A binder for this site on the Microvirga anti-sigma factor antagonist faces a chemically mixed surface. The site is largely helical, and its leucines and valines lie among small hydroxyl-bearing residues and long, positively charged side chains. Covering it means balancing the gain from burying nonpolar groups against the cost of stripping water from polar ones.

The target sequence is: MKIALEALDGDAAVLRLDGRLDAAAAPKVQKSLEEALAQGRAHIAVDLDQVSFIDSTGLGTLVSGLKASRRAEGNLRLVAPGAQVRKLLRLTTLDRVFTVSETLEGA

The starting design, a helical minibinder of 82 residues, is: SAFEDMLAVLGAMIRLAEARETFNLSEETKDALDELAQRGARIVQRILLDPDEEDGGVMAEAREFLAEAEALLAKAEAEDNQ

Predicted starting complex, target first:
């Protein structure tokens, strides 16, 4: 899993993920979400365009990040999830929980 | 922990939905899978929105849901093998 955290205008950031979002990747992704929030970036876009696979641990990591963003009076949104990620969001009804967009600007 | 319970609930919801989509099942079993998945969704939402992660009620509901999910998945697998 490659992870890049980029600051955006205001209190926003994008977290770009490349690879598999599974139990092996989850601690590193969680740490990066915590770093964004520690920098005062309460509005986080998680870019999933390069994420080839997610499991329940990966979904749980995103849910934990959403909860933390909301505590910081922001939000966490998902950008460009692939078909497999969209399927798991639908199967778990998390598609009703997360804001999903196709582009970073679609926020 | 509430986080570990949520992970288990999410995993079970995926298994329920995959059985629902792929197994050769009666309408009764499909309805039971749908209803149980909706319970799973409500548990996850309570964990998400409840600031008190120590709520024993939601943890008890999660464990009951997981036990029922295992039983219903076993029933669905048997039905599919007929």
């Amino acid at each position: 899993m490659k992870i890049a955290l980029e600051a955006l205008d205001g209190d926003a950031a994008v977290l770009r993920l490349d690879g598999r979002l599974d139990a092996a990747a989850a601690p590193k992704v969680q740490k990066s979400l915590e770093e964004a929030l520690a920098q005062g970036r309460a509005h986080i876009a998680v870019d999933l365009d390069q994420v080839s696979f997610i499991d329940s641990t990966g979904l749980g990591t995103l849910v934990s990040g959403l909860k933390a963003s909301r505590r910081a009076e922001g939000n966490l949104r998902l950008v460009a999830p692939g078909a497999q990620v969209r399927k798991l969001l639908r199967l778990t009804t998390l598609d009703r929980v997360f804001t999903v967009s196709e582009t970073l600007e679609g926020a | 922990s509430a986080f570990e319970d949520m992970l288990a609930v999410l995993g079970a919801m995926i298994r329920l939905a995959e059985a629902r989509e792929t197994f050769n099942l009666s309408e009764e079993t499909k309805d039971a899978l749908d209803e149980l998945a909706q319970r799973g969704a409500r548990i996850v939402q309570r964990i998400l929105l409840d600031p008190d992660e120590e709520d024993g009620g939601v943890m008890a509901e999660a464990r009951e849901f997981l036990a029922e999910a295992e039983a219903l998945l076993a029933k669905a697998e048997a039905e599919d093998n007929q």

Every structure and effect described here comes from a computational prediction of the interface, not from measurement. Each step is compared with the current lead, initially the starting design, and its mutations are carried forward only if they improve on it. All mutations are in the binder.

The first step, p.Ala41Thr, alters a helix 2 alanine that rests against Thr93 in a target loop. Predicted binding is essentially unchanged. The threonine keeps the contact and adds a hydrogen bond to Thr93, which perhaps only repays the cost of dehydrating the hydroxyl groups.

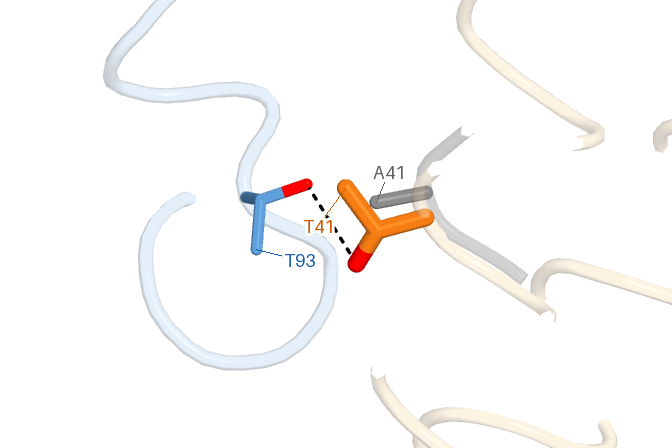
The p.Ala41Thr site, with the old side chain in gray, the new one in orange and target Thr93 in blue. Throughout, dashed lines are the polar contacts of just the one model drawn; only those that persist from model to model count as bonds in the text.

In p.Asp50Thr, a loop aspartate that only grazes target Lys67 loses its charge. The calculation favors the mutation, and this variant becomes the current lead. Thr50 makes no stable contact itself, but binder Asp52 gains a salt bridge to target Arg71 while binder Glu53 loses one to target Lys67. The benefit may therefore come from a rearranged loop.

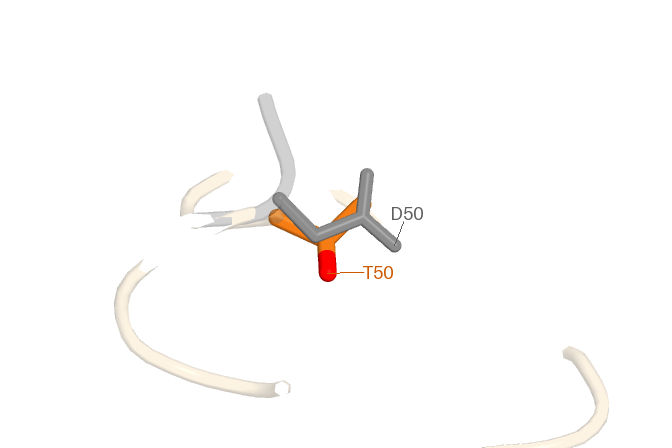
The p.Asp50Thr site, with no target residue near enough to be drawn.

The step p.Ala41Gln/p.Leu48Tyr enlarges two helix 2 residues, the alanine beside target Thr93 and a leucine lying against target Val63, Lys67 and Val97. The pair is predicted to diminish binding. Gln41 still meets Thr93, whereas Tyr48 keeps Val97 but exchanges its other partners for target Arg70. The ring may fit poorly in the leucine's place, although neither mutation is isolated.

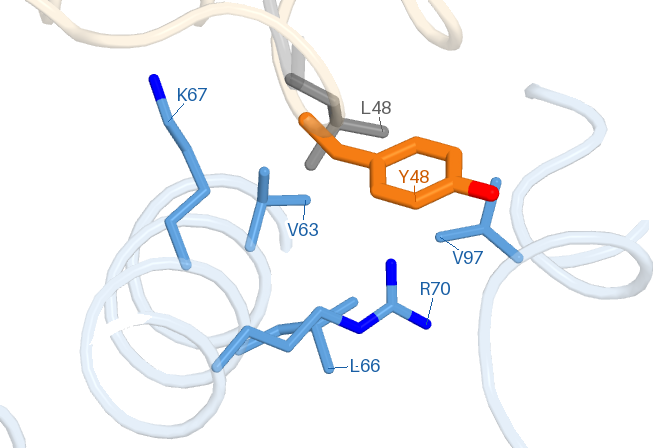
The p.Leu48Tyr mutation among target Val63, Leu66, Lys67, Arg70 and Val97.

On helix 1, p.Leu10Gln/p.Ile14Leu replaces a leucine touching target Leu59 and Thr92 and an isoleucine touching target Ser56, Leu88 and Thr92. The calculation strongly disfavors this variant. It yields no reliable bound arrangement, so new contacts cannot be assigned. Burying a polar amide at position 10 is a plausible cause, but the altered shape at position 14 may contribute.

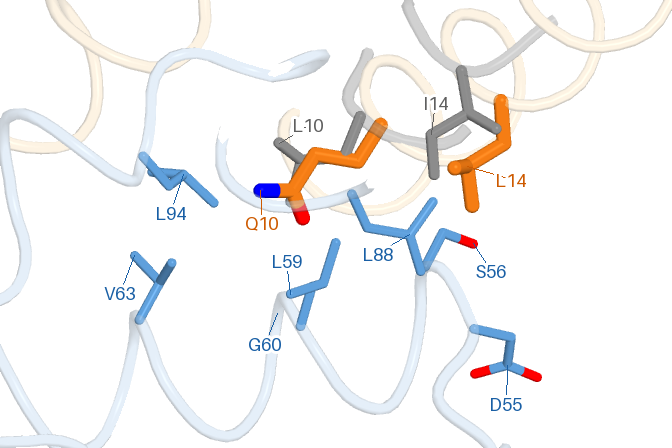
The p.Leu10Gln/p.Ile14Leu sites, with target residues including Ser56, Leu59, Val63, Leu88 and Leu94.

With p.Met6Gln/p.Ile14Thr, the same isoleucine changes alongside a helix 1 methionine that covers target Gly60 and Val63. Binding is predicted to diminish sharply. Gln6 stays against Val63 and hydrogen-bonds to target Ser64 and the Gly60 backbone, while Thr14 retains only target Leu88. Binder Phe3 and Leu10 also lose their respective contacts with target Gly60 and Thr92. The new hydrogen bonds apparently cannot make up for the lost packing.

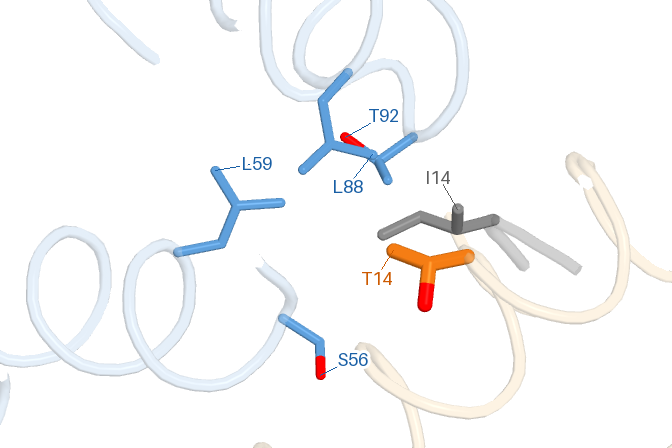
The p.Ile14Thr mutation beside target Ser56, Leu59, Leu88 and Thr92.

Next, p.Met6Ser/p.Ile47Glu shortens that methionine, again at target Gly60 and Val63, and replaces a helix 2 isoleucine that brushes target Lys67. The calculation is indifferent to the pair. Ser6 has no persistent partner, and Glu47 remains only marginally in touch with Lys67 despite their opposite charges. Unless the effects cancel, the packing of Met6 seems dispensable.

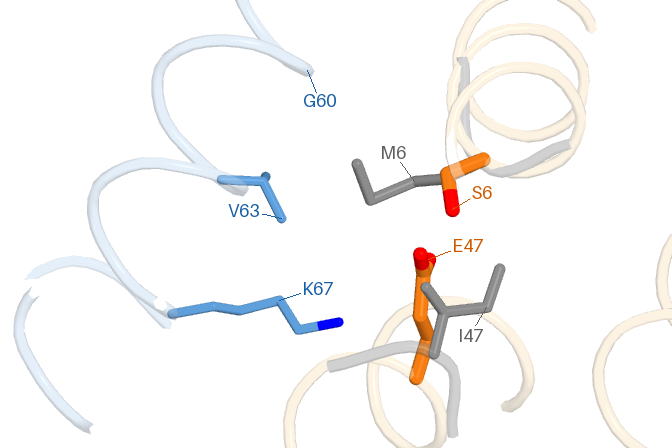
The p.Met6Ser/p.Ile47Glu sites with target Gly60, Val63 and Lys67.

Made alone, p.Ile14Thr changes the residue spanning target Ser56, Leu88 and Thr92. It is heavily disfavored by the calculation. Once more only the Leu88 contact survives. Threonine shares isoleucine's branching but is shorter and more polar, which suggests that nonpolar bulk matters here. This mutation could by itself account for the result of p.Met6Gln/p.Ile14Thr.

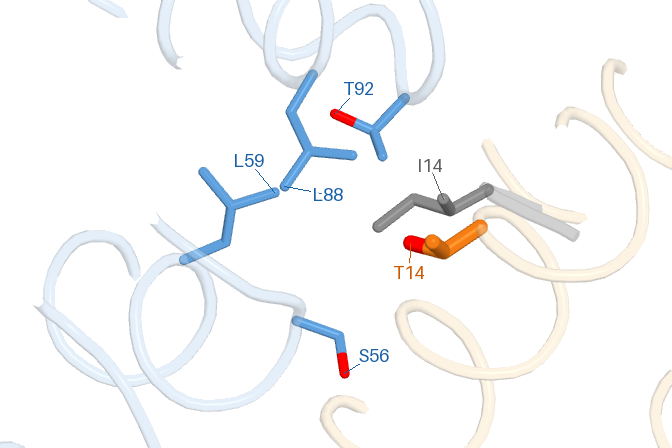
The single mutation p.Ile14Thr, with target Ser56, Leu59, Leu88 and Thr92.

Near the start of helix 1, p.Phe3Gln removes a ring that lies over target Gly60 and Ser64. The mutation is predicted to diminish binding. Gln3 hydrogen-bonds to Ser64 but no longer covers Gly60. Because glycine lacks a side chain, it leaves a shallow patch on the target helix that a broad ring probably covers better than a flexible amide.

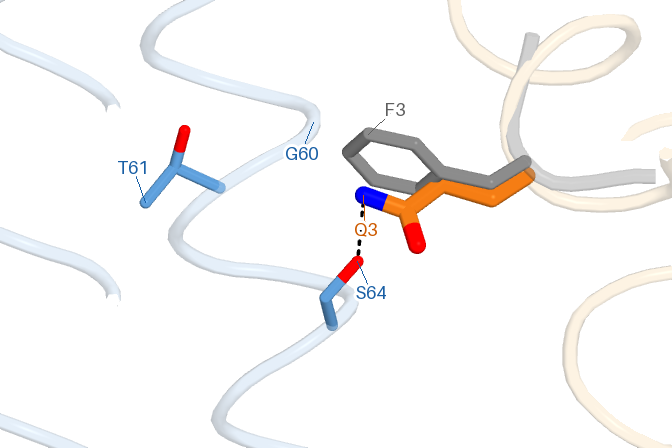
The p.Phe3Gln site facing target Gly60, Thr61 and Ser64.

The step p.Phe3Leu/p.Ala17Asn exchanges the same ring for an aliphatic group and alters a helix 1 alanine that abuts target Leu91. The calculation disfavors the combination. Leu3 scarcely reaches target Ser64, while Asn17 keeps the Leu91 contact and hydrogen-bonds to its backbone. Loss of the ring would agree with the preceding step, though a cost from Asn17 cannot be excluded.

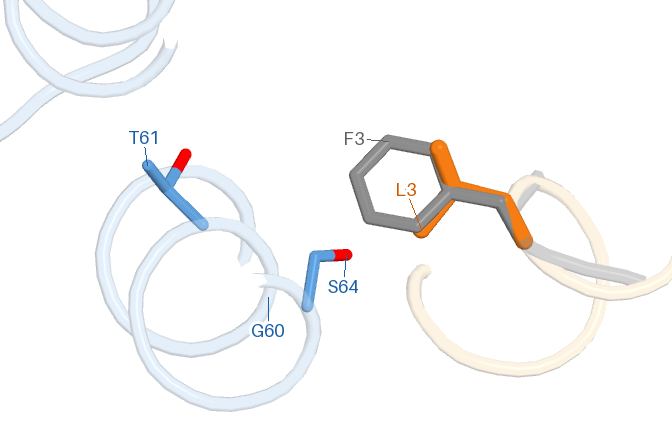
The p.Phe3Leu mutation with target Gly60, Thr61 and Ser64.

In p.Leu48Glu, a carboxylate takes the place of the leucine set against target Val63, Lys67 and Val97. Diminished binding is predicted. Glu48 holds on to Val97 alone and forms no salt bridge with Lys67. The position appears to call for nonpolar packing, even with a positive charge nearby.

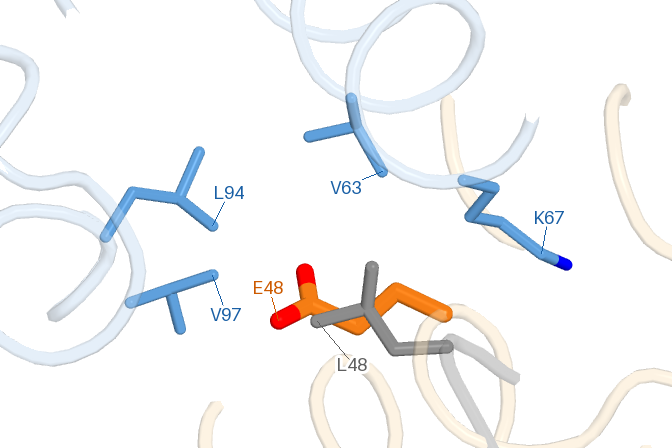
The p.Leu48Glu site among target Val63, Lys67, Leu94 and Val97.

Two threonines enter helix 1 in p.Met6Thr/p.Leu10Thr, where the methionine meets target Gly60 and Val63 and the leucine meets target Leu59 and Thr92. This variant is strongly disfavored by the calculation. Thr6 keeps the methionine's partners, but Thr10 trades Thr92 for target Ser56. Binder Phe3 leaves Gly60, and binder Val44 picks up Val63. Since position 6 accepted serine earlier, the smaller, more polar residue at position 10 is the likelier cause.

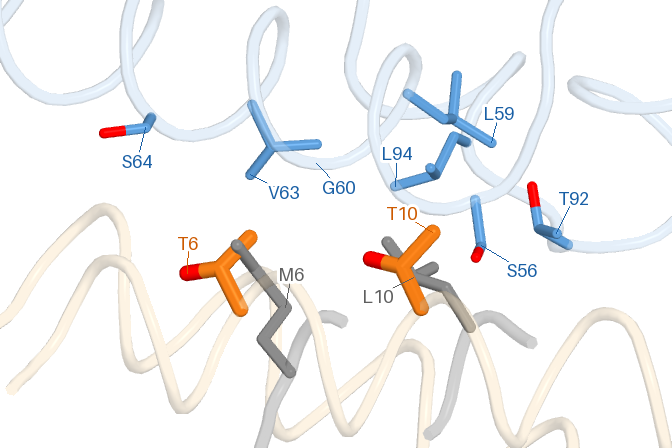
The p.Met6Thr/p.Leu10Thr sites, with target residues including Ser56, Leu59, Gly60, Val63 and Thr92.

On helix 3, p.Asp55Leu replaces an aspartate that has no lasting contact with the target. The mutation is predicted to boost binding and joins Thr50 in the current lead. Leu55 merely skims target Lys67, and binder Phe3 loses its contact with target Ser64, so the contacts do not explain the gain.

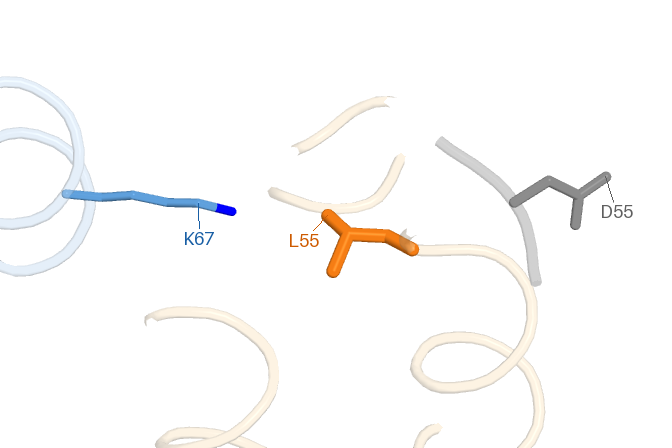
The p.Asp55Leu site near target Lys67, with the old binder laid onto the new pose.

The step p.Glu21Tyr/p.Leu48Tyr alters a helix 1 glutamate that forms a salt bridge with target Arg90, together with the leucine now seated against target Val63, Leu66 and Lys67. Predicted binding is greatly diminished. Tyr21 finds no stable partner, and Tyr48 touches target Leu66 and Val97. Both the lost charge pair and the shifted packing may contribute, and their shares cannot be separated.

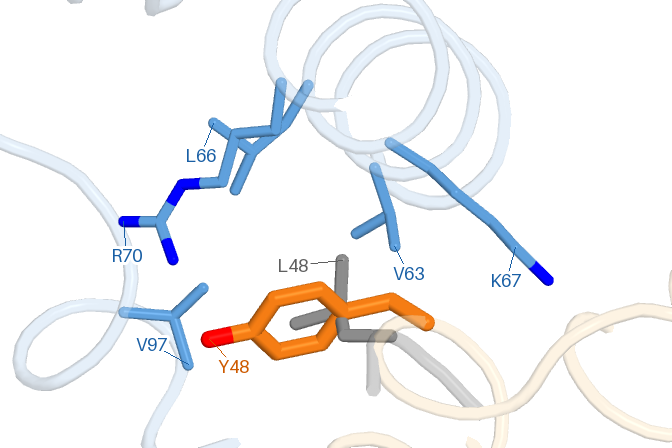
The p.Leu48Tyr mutation, shown with target Val63, Leu66, Lys67, Arg70 and Val97.

In p.Ile14Lys/p.Ala17Leu, the residues replaced are the isoleucine against target Leu88 and Thr92 and the alanine against target Leu91. The calculation disfavors the pair by a wide margin. No trustworthy pose emerges from which to read contacts. A charge at position 14 would plausibly be costly, given the response to threonine there, but the larger Leu17 could also interfere.

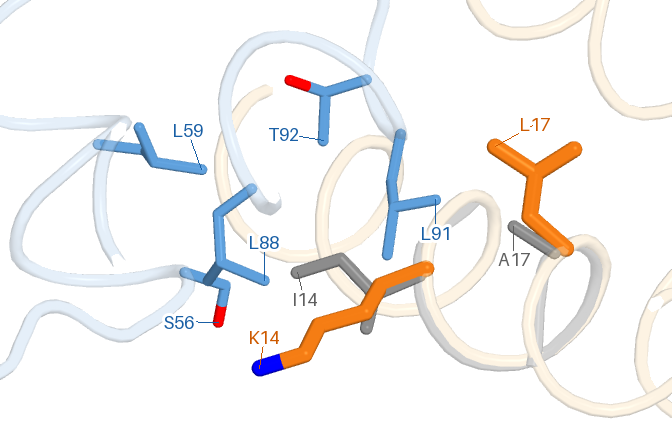
The p.Ile14Lys/p.Ala17Leu variant laid onto the earlier design's pose, with target Ser56, Leu59, Leu88, Leu91 and Thr92.

The step p.Leu7Ser/p.Ile47Tyr changes a helix 1 leucine lying on target Thr57 and Gly60 and an isoleucine that makes a backbone hydrogen bond to target Lys67. Together the mutations are predicted to boost binding, and both enter the current lead. Ser7 makes a backbone hydrogen bond with target Ser56, while Tyr47 keeps the bond to Lys67 and lies against both that residue and target Val63. Binder Phe3 gains target Gln30, Thr57 and Thr61, as binder Met6 leaves Gly60 and Val63. The smaller serine may let helix 1 resettle while the tyrosine adds buried surface, but neither can be credited alone.

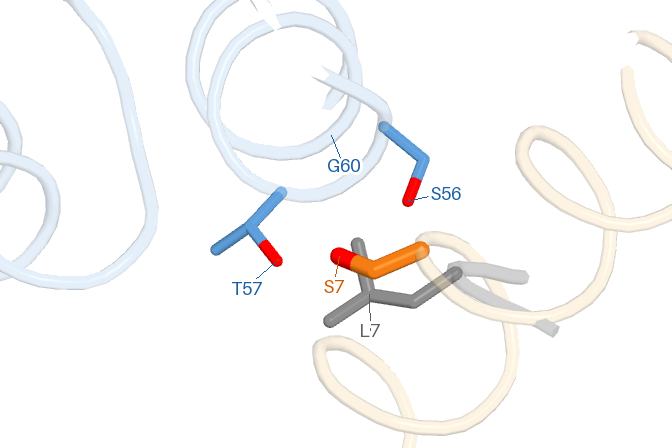
The p.Leu7Ser mutation beside target Ser56, Thr57 and Gly60.

With p.Tyr47Phe, the ring lying against target Val63 and Lys67 loses its hydroxyl. The calculation shows no clear preference, and Tyr47 stays. Phe47 reproduces both the packing and the backbone hydrogen bond, implying that the hydroxyl adds little.

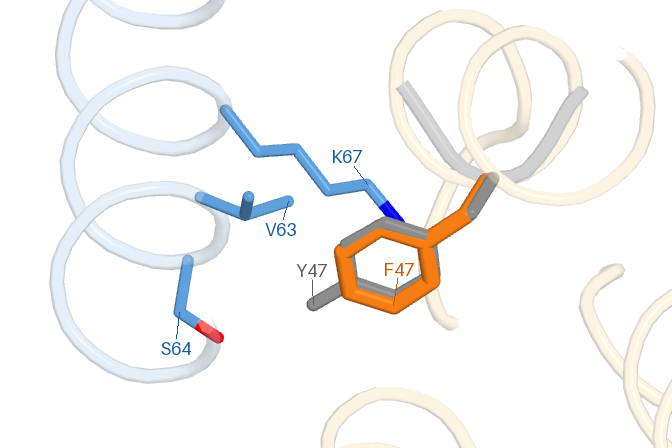
The p.Tyr47Phe site with target Val63, Ser64 and Lys67.

The mutation p.Ala41Ser adds a hydroxyl to the alanine next to target Thr93. Binding is predicted to remain about the same. Like threonine before it, serine preserves the contact and hydrogen-bonds to Thr93, probably in a roughly even exchange for bonds to water.

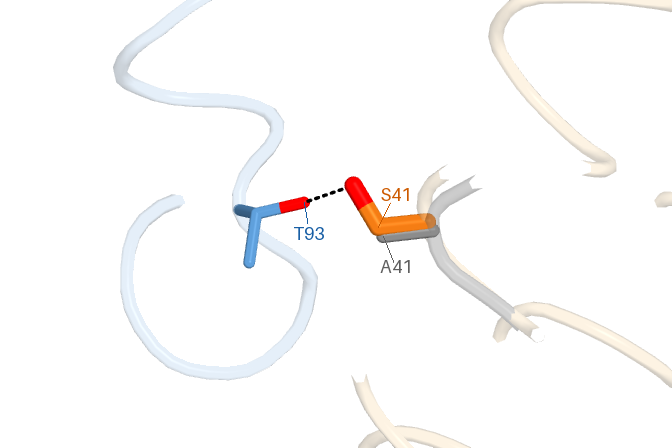
The p.Ala41Ser site next to target Thr93.

In p.Leu10Ile/p.Thr50Ser, the outgoing leucine contacts target Leu59, Thr92 and Leu94, and the loop threonine makes backbone hydrogen bonds to target Lys67 and Arg71. The pair is neither favored nor disfavored by the calculation. Ile10 sits against target Ser56 and Leu59, and binder Ile14 also gains Ser56. Ser50 keeps only the bond to Lys67, and binder Asp52 loses its salt bridge to that lysine. Ile10 has the same partners that Thr10 had, so nonpolar character seems to matter more here than the exact contacts.

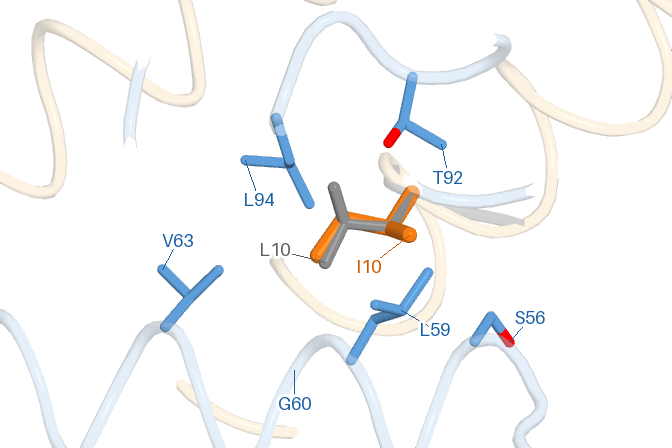
The p.Leu10Ile mutation among target Ser56, Leu59, Gly60, Val63, Thr92 and Leu94.

The step p.Ala17Val/p.Leu55Ala enlarges the alanine at target Leu91 and trims the leucine that skims target Lys67. Predicted binding is little altered, and the current lead stands. Val17 maintains the Leu91 contact, while Ala55 has no steady partner. The earlier gain at position 55 may thus owe more to removing aspartate than to adding leucine, although the paired mutation leaves this uncertain.

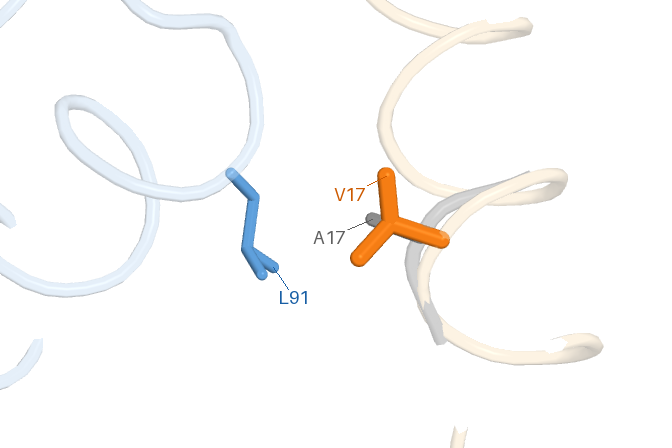
The p.Ala17Val mutation against target Leu91.

The best design overall carries p.Leu7Ser/p.Ile47Tyr/p.Asp50Thr/p.Asp55Leu. It is predicted to bind far better than the starting design, and its interface is modelled with confidence. Its sequence is: SAFEDMSAVLGAMIRLAEARETFNLSEETKDALDELAQRGARIVQRYLLTPDEELGGVMAEAREFLAEAEALLAKAEAEDNQ

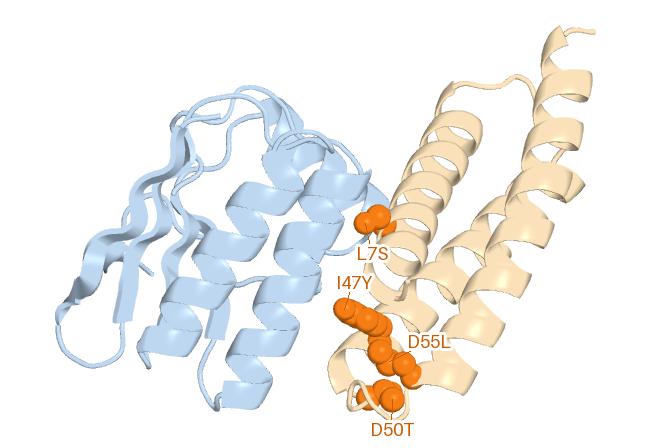
The whole final complex, with the target in pale blue, the binder in pale orange and side chains that differ from the start as orange spheres.

Against this target, the predictions favor a nonpolar ridge along binder helix 1. It comprises an aromatic ring at position 3 over target Gly60, leucine or isoleucine at position 10 against target Leu59, and isoleucine at position 14 against target Leu88 and Thr92. On helix 2 they favor Leu48 and, in combination with Ser7 on helix 1, either tyrosine or phenylalanine at position 47 over target Val63 and Lys67. Around this core, the preferred model pairs binder Glu21 with target Arg90 and binder Asp52 with target Lys67, although neither salt bridge is tested alone. Uncharged residues are preferred to aspartate at binder positions 50 and 55, while positions 6, 17 and 41 appear to tolerate some small substitutions.

The predictions argue against polar or charged replacements at binder positions 3, 10, 14 and 48, and both variants bearing Tyr48 are disfavored. They also give little reason to add a hydrogen bond or an acidic side chain simply because a partner lies nearby, least of all when doing so gives up nonpolar packing.